The binder covers a surface of strands and loops, rich in lysines and aromatic side chains, on an OB-fold domain protein of the single-stranded DNA binding (Ssb-like) type from Candidatus Pacearchaeota. The binder is a 126-residue nanobody, and both chains are numbered sequentially rather than by an antibody scheme.

Target sequence: MKVAELKAGEGKVDVVVTIKSKEEPRSMIKFGKELVLCNAVAEDDSGEIKLTLWNADATRVSKGDKVHITNGYVSEFQGERQLTAGKFGKIEVLEEAEE

Starting nanobody: DVQLVESGGGLVQAGGSLRVSCAASGRTSSIEAMGWFRQAPGKEREFVAAIDWRDGGTYYADSVKGRFTISRDSAKNTVYLQMNSLKPEDTAVYYCAADLDIATGSYEDDPAWDYWGQGTQVTVSS

All structures here are computed, and every change in binding reflects how a structure prediction rates the interface, not a measurement. At the start, the nanobody's CDR3 makes several backbone hydrogen bonds with target Lys87, while its aspartates pair with target Lys30, Lys33 and Lys87. Residues from all three CDRs gather around target Phe88. Each mutant is compared with the baseline, the best design up to that point.

With Y107K in CDR3, the modelled interface improves. Like the tyrosine, the lysine rests against target Lys87 and Phe88 and shares a backbone hydrogen bond with Lys87. An aromatic ring thus seems unnecessary here, though the unchanged contacts do not explain the gain. This mutant becomes the baseline.

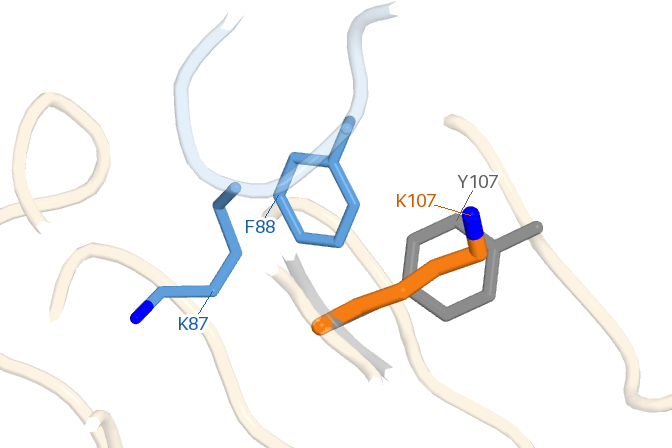
Y107K beside target Lys87 and Phe88, with the old side chain in gray, the new one in orange and target residues in blue. The close-ups each come from a single predicted structure, whose polar contacts are dashed; a bond that most other predictions lack is treated as absent in the text.

D55Y in CDR2 leaves the modelled interface about level. The aspartate's salt bridge to target Lys12 gives way to tyrosine packing against Gly11 and Lys12, with a hydrogen bond to the Gly11 backbone. The exchange appears even, and the baseline keeps Asp55.

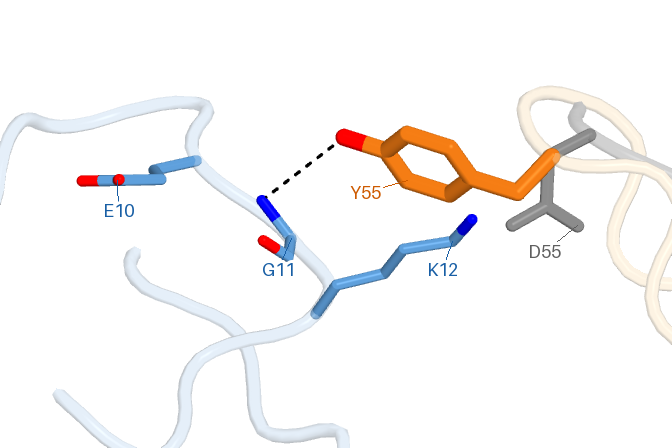
D55Y with target Glu10, Gly11 and Lys12.

The modelled interface deteriorates sharply with I102S in CDR3. The isoleucine lies against target Tyr73 and Lys87 and bonds to the Lys87 backbone, whereas the serine mutant cannot be placed with confidence. A small polar group probably cannot replace that packing.

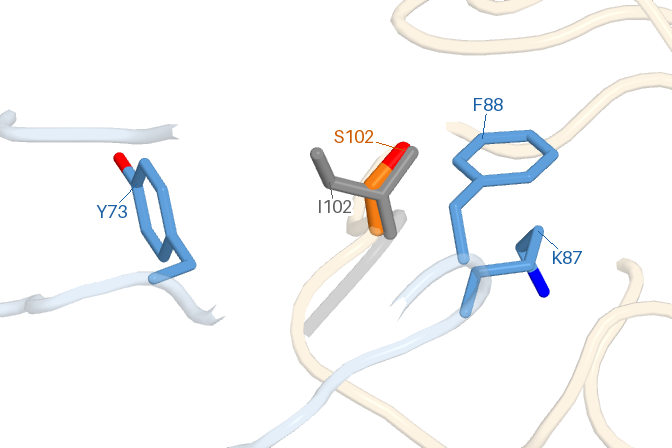
I102S with target Tyr73, Lys87 and Phe88.

Combining T58A, D101N and K107P makes the modelled interface deteriorate. Binder position 58 has no persistent contact before or after, and position 101 loses only a marginal one. Proline at 107 still touches target Lys87 but loses Phe88 and the backbone hydrogen bond. Its lack of an amide hydrogen makes it a plausible cause, although the three mutations are not separated.

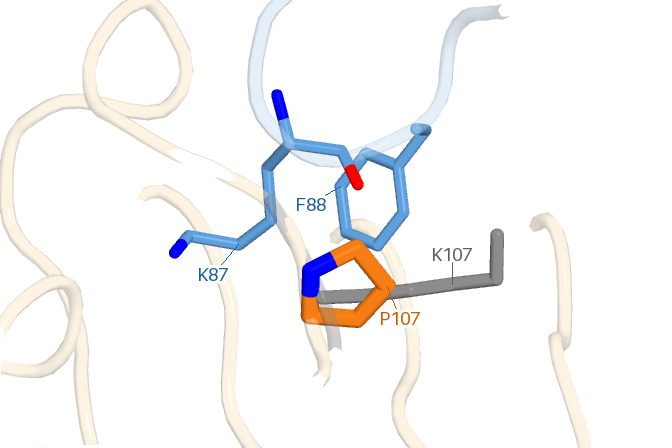
K107P with target Lys87 and Phe88.

P111A makes little difference to the modelled interface. Alanine sits against target Lys33 and Leu35 just as proline does, so this CDR3 position appears not to need the ring. The baseline retains Pro111.

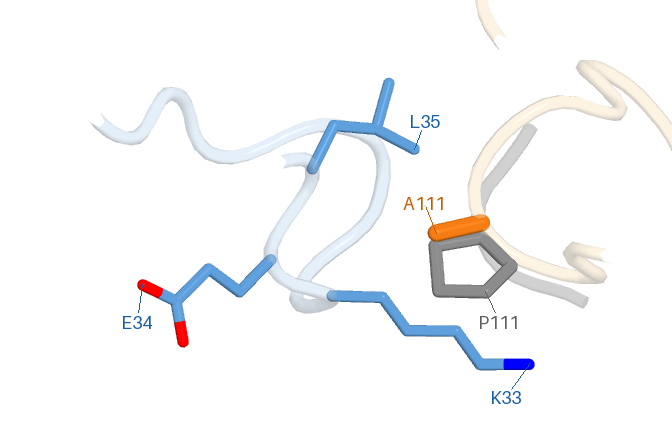
P111A with target Lys33, Glu34 and Leu35.

When Y59T is introduced in CDR2, the modelled interface deteriorates. Threonine still contacts target Phe88 but loses the tyrosine's hydrogen bond to Asn71, presumably for lack of reach. The backbone bond between binder Gly105 and target Lys87 also disappears.

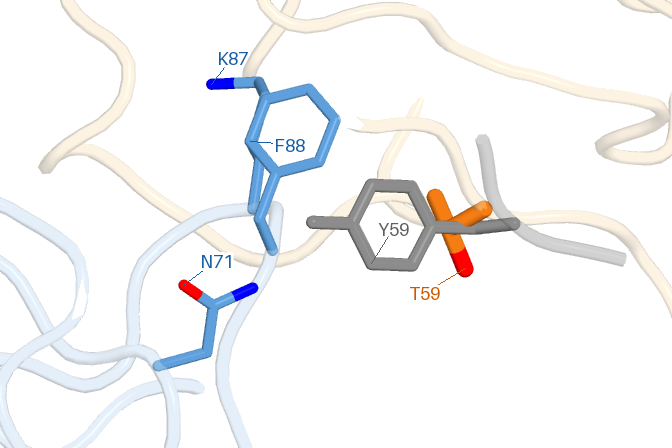
Y59T with target Asn71, Lys87 and Phe88.

I102R improves the modelled interface. Arginine keeps the contact with target Tyr73 and the backbone bond to Lys87, while its packing shifts from Lys87 to Phe88. A flat, positively charged guanidinium group suits aromatic neighbours, which may explain the gain. Elsewhere, binder Arg54 gains a hydrogen bond to the target Gly9 backbone, and binder Asp99 loses its salt bridge to target Lys30. Arg102 joins Lys107 in the baseline.

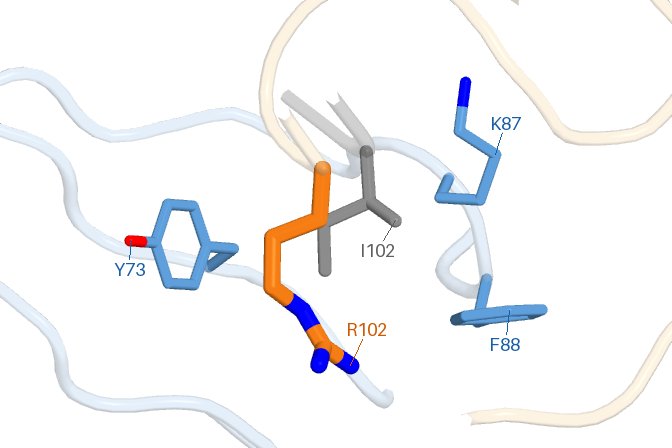
I102R with target Tyr73, Lys87 and Phe88.

Reversing that charge with R102D causes a large deterioration of the modelled interface. Aspartate hydrogen-bonds to the backbone of target Lys87 but packs against neither Tyr73 nor Phe88. A short carboxylate seems a poor partner for these rings, even with a lysine nearby.

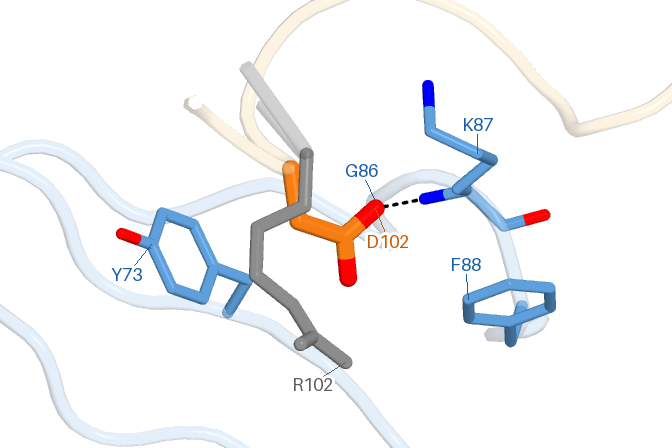
R102D with target Tyr73, Gly86, Lys87 and Phe88.

Under A33G, Y59R and D109S together, the modelled interface deteriorates severely. In the baseline, binder Ala33 and Tyr59 both touch target Phe88, Tyr59 bonds to Asn71, and Asp109 contacts Leu35 and bonds to Asn55. The mutant has no reliable binding position, and the damage cannot be assigned to one mutation.

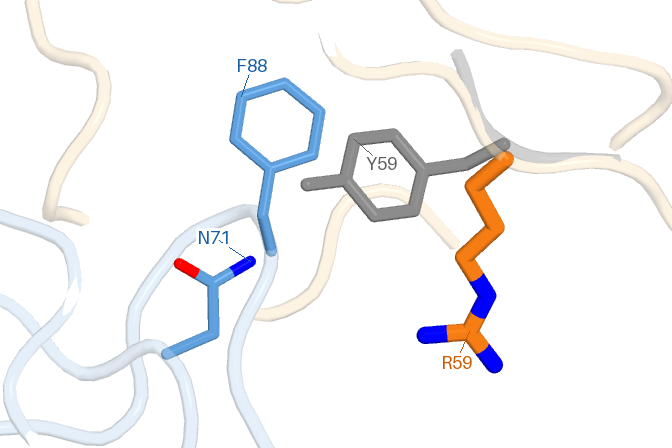
Y59R with target Asn71 and Phe88, the mutant overlaid on the earlier design's pose.

With R102V, the modelled interface deteriorates greatly. Valine keeps the backbone bond to target Lys87 and packs against Lys87 and Phe88, but no longer meets Tyr73. Both isoleucine and arginine reach that ring, which suggests that the contact matters.

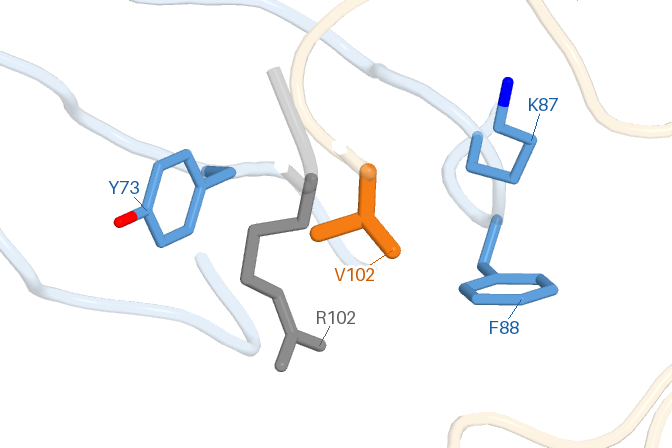
R102V with target Tyr73, Lys87 and Phe88.

The combination of R54I, Y59E and D114E brings a steep deterioration in the modelled interface. Each mutation removes a polar link: binder position 54 to the target Gly9 backbone, 59 to Asn71, and 114 to Lys30. Glu59 still touches target Phe88 and Glu114 lies against Phe31, but this packing apparently does not compensate. The share of each mutation is unknown.

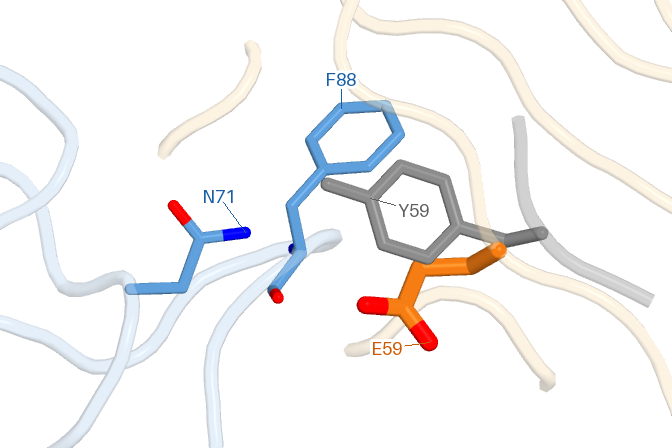
Y59E with target Asn71 and Phe88.

S106V in CDR3 makes the modelled interface deteriorate. Serine only grazes target Gly86 and Lys87, and valine adds equally faint contacts with Trp54 and Asn55. The contacts offer no clear explanation, though branching close to the backbone may strain the loop.

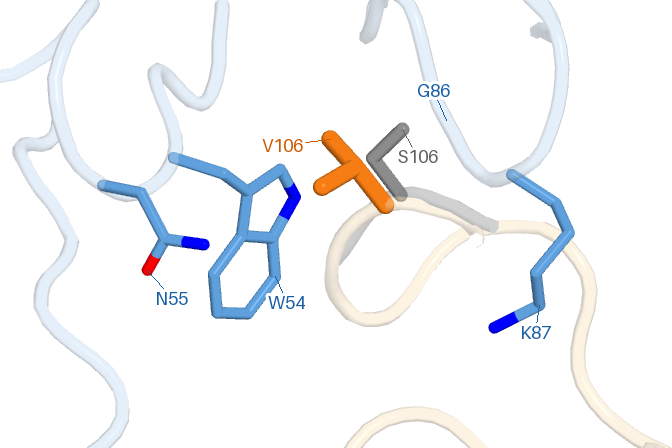
S106V with target Trp54, Asn55, Gly86 and Lys87.

The modelled interface holds steady with A103S. Both residues touch target Tyr73 and hydrogen-bond through their backbone to Trp54. The added hydroxyl seems to be tolerated without contributing, and the baseline is unchanged.

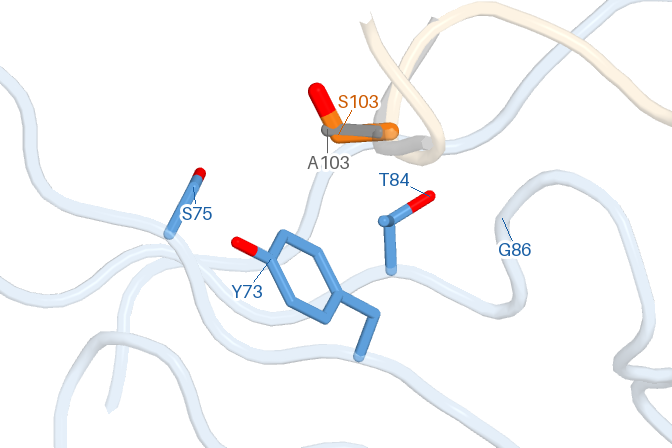
A103S with target Tyr73, Ser75, Thr84 and Gly86.

With D55Y, A103G and S106W together, the modelled interface improves. Binder Tyr55 packs against target Gly11 and Lys12 at the cost of the salt bridge, and Gly103 gives up Tyr73 but keeps its backbone bond to Trp54. Where serine hardly made contact, binder Trp106 spreads across target Trp54, Asn55, Ala56 and Asp57. This broad packing is a plausible source of the gain, particularly as D55Y alone was neutral on an earlier baseline, but no mutant isolates it. All three mutations enter the baseline.

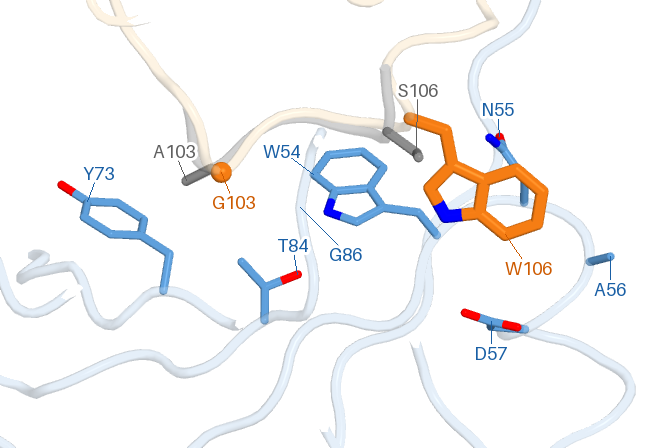
A103G and S106W with target Trp54, Asn55, Ala56, Asp57, Tyr73, Thr84 and Gly86.

G103D makes the modelled interface deteriorate drastically. Glycine holds a backbone bond to target Trp54, but with aspartate no dependable complex emerges. Since alanine and serine also fit here, the site probably has room only for small, uncharged residues.

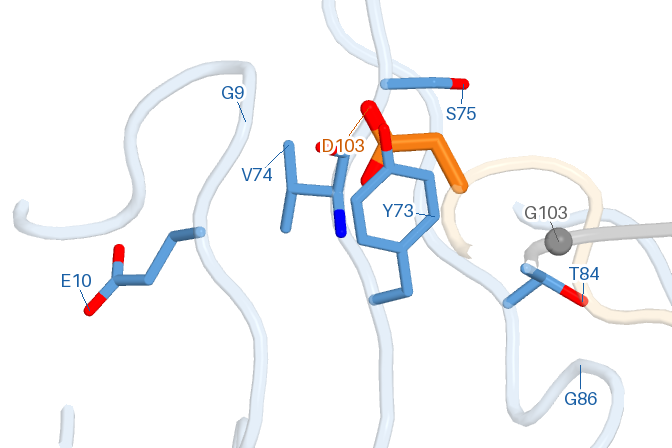
G103D with target Gly9, Glu10, Tyr73, Val74, Ser75, Thr84 and Gly86, the mutant overlaid on the earlier design's pose.

A large deterioration of the modelled interface follows R102M. Arginine contacts target Tyr73, Phe88 and the Lys87 backbone, whereas the methionine mutant's placement is uncertain. Length and hydrophobicity alone therefore seem insufficient, and the contacts do not show why isoleucine served in earlier designs while methionine does not here.

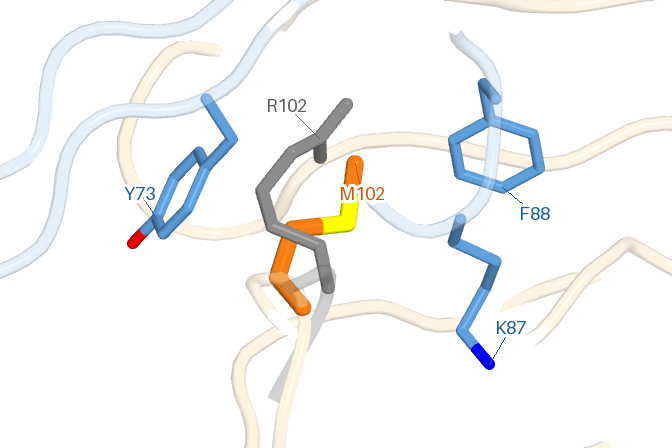
R102M with target Tyr73, Lys87 and Phe88.

With W113T in CDR3, the modelled interface deteriorates heavily. The tryptophan lies against target Lys87, and the threonine mutant yields no trustworthy arrangement. The indole may cover the lysine side chain, support the shape of CDR3, or both.

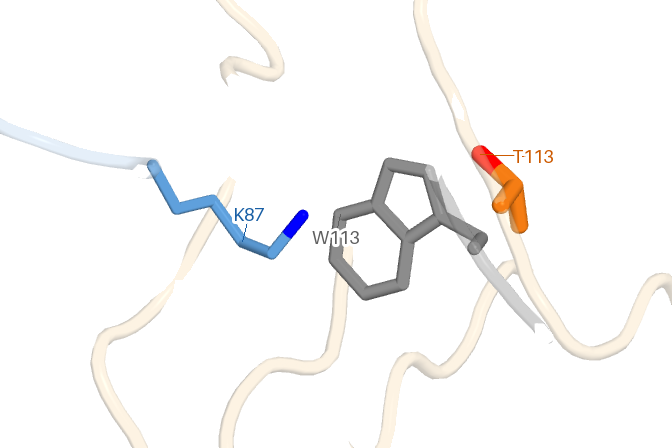
W113T with target Lys87.

The best design overall carries D55Y, I102R, A103G, S106W and Y107K. Its modelled interface is much improved over the start and is predicted with confidence.

Final nanobody: DVQLVESGGGLVQAGGSLRVSCAASGRTSSIEAMGWFRQAPGKEREFVAAIDWRYGGTYYADSVKGRFTISRDSAKNTVYLQMNSLKPEDTAVYYCAADLDRGTGWKEDDPAWDYWGQGTQVTVSS

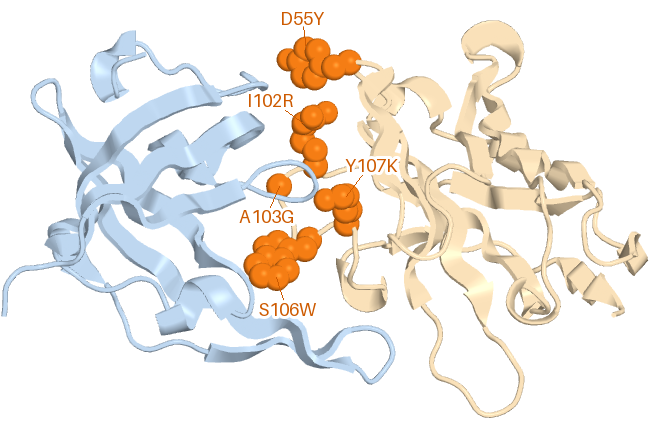
The final complex, with the target in pale blue, the binder in pale orange and the side chains that differ from the start as orange spheres.

On this target, the predictions favor a CDR3 that forms several backbone hydrogen bonds with Lys87 and packs against the neighbouring aromatic rings. Binder position 102 does best with arginine against target Tyr73 and Phe88, with isoleucine a weaker alternative. Tyrosine is preferred at 59, where it spans target Asn71 and Phe88, and tryptophan at 113, against Lys87. Position 103 suits a small neutral residue, and lysine outperforms tyrosine at 107. Tryptophan at 106 is favored, though only on the evidence of a combined mutant. Binder aspartates at 99, 110 and 114 complement target Lys87, Lys33 and Lys30, while positions 55 and 111 tolerate the substitutions tried.

The predictions argue against serine, aspartate, valine or methionine at 102, aspartate at 103, valine at 106, threonine at 59 or 113 and, less certainly, proline at 107. Despite the target's many lysines, added negative charge is not favored at the positions tried, and preserving the backbone bonds and aromatic packing appears to matter more.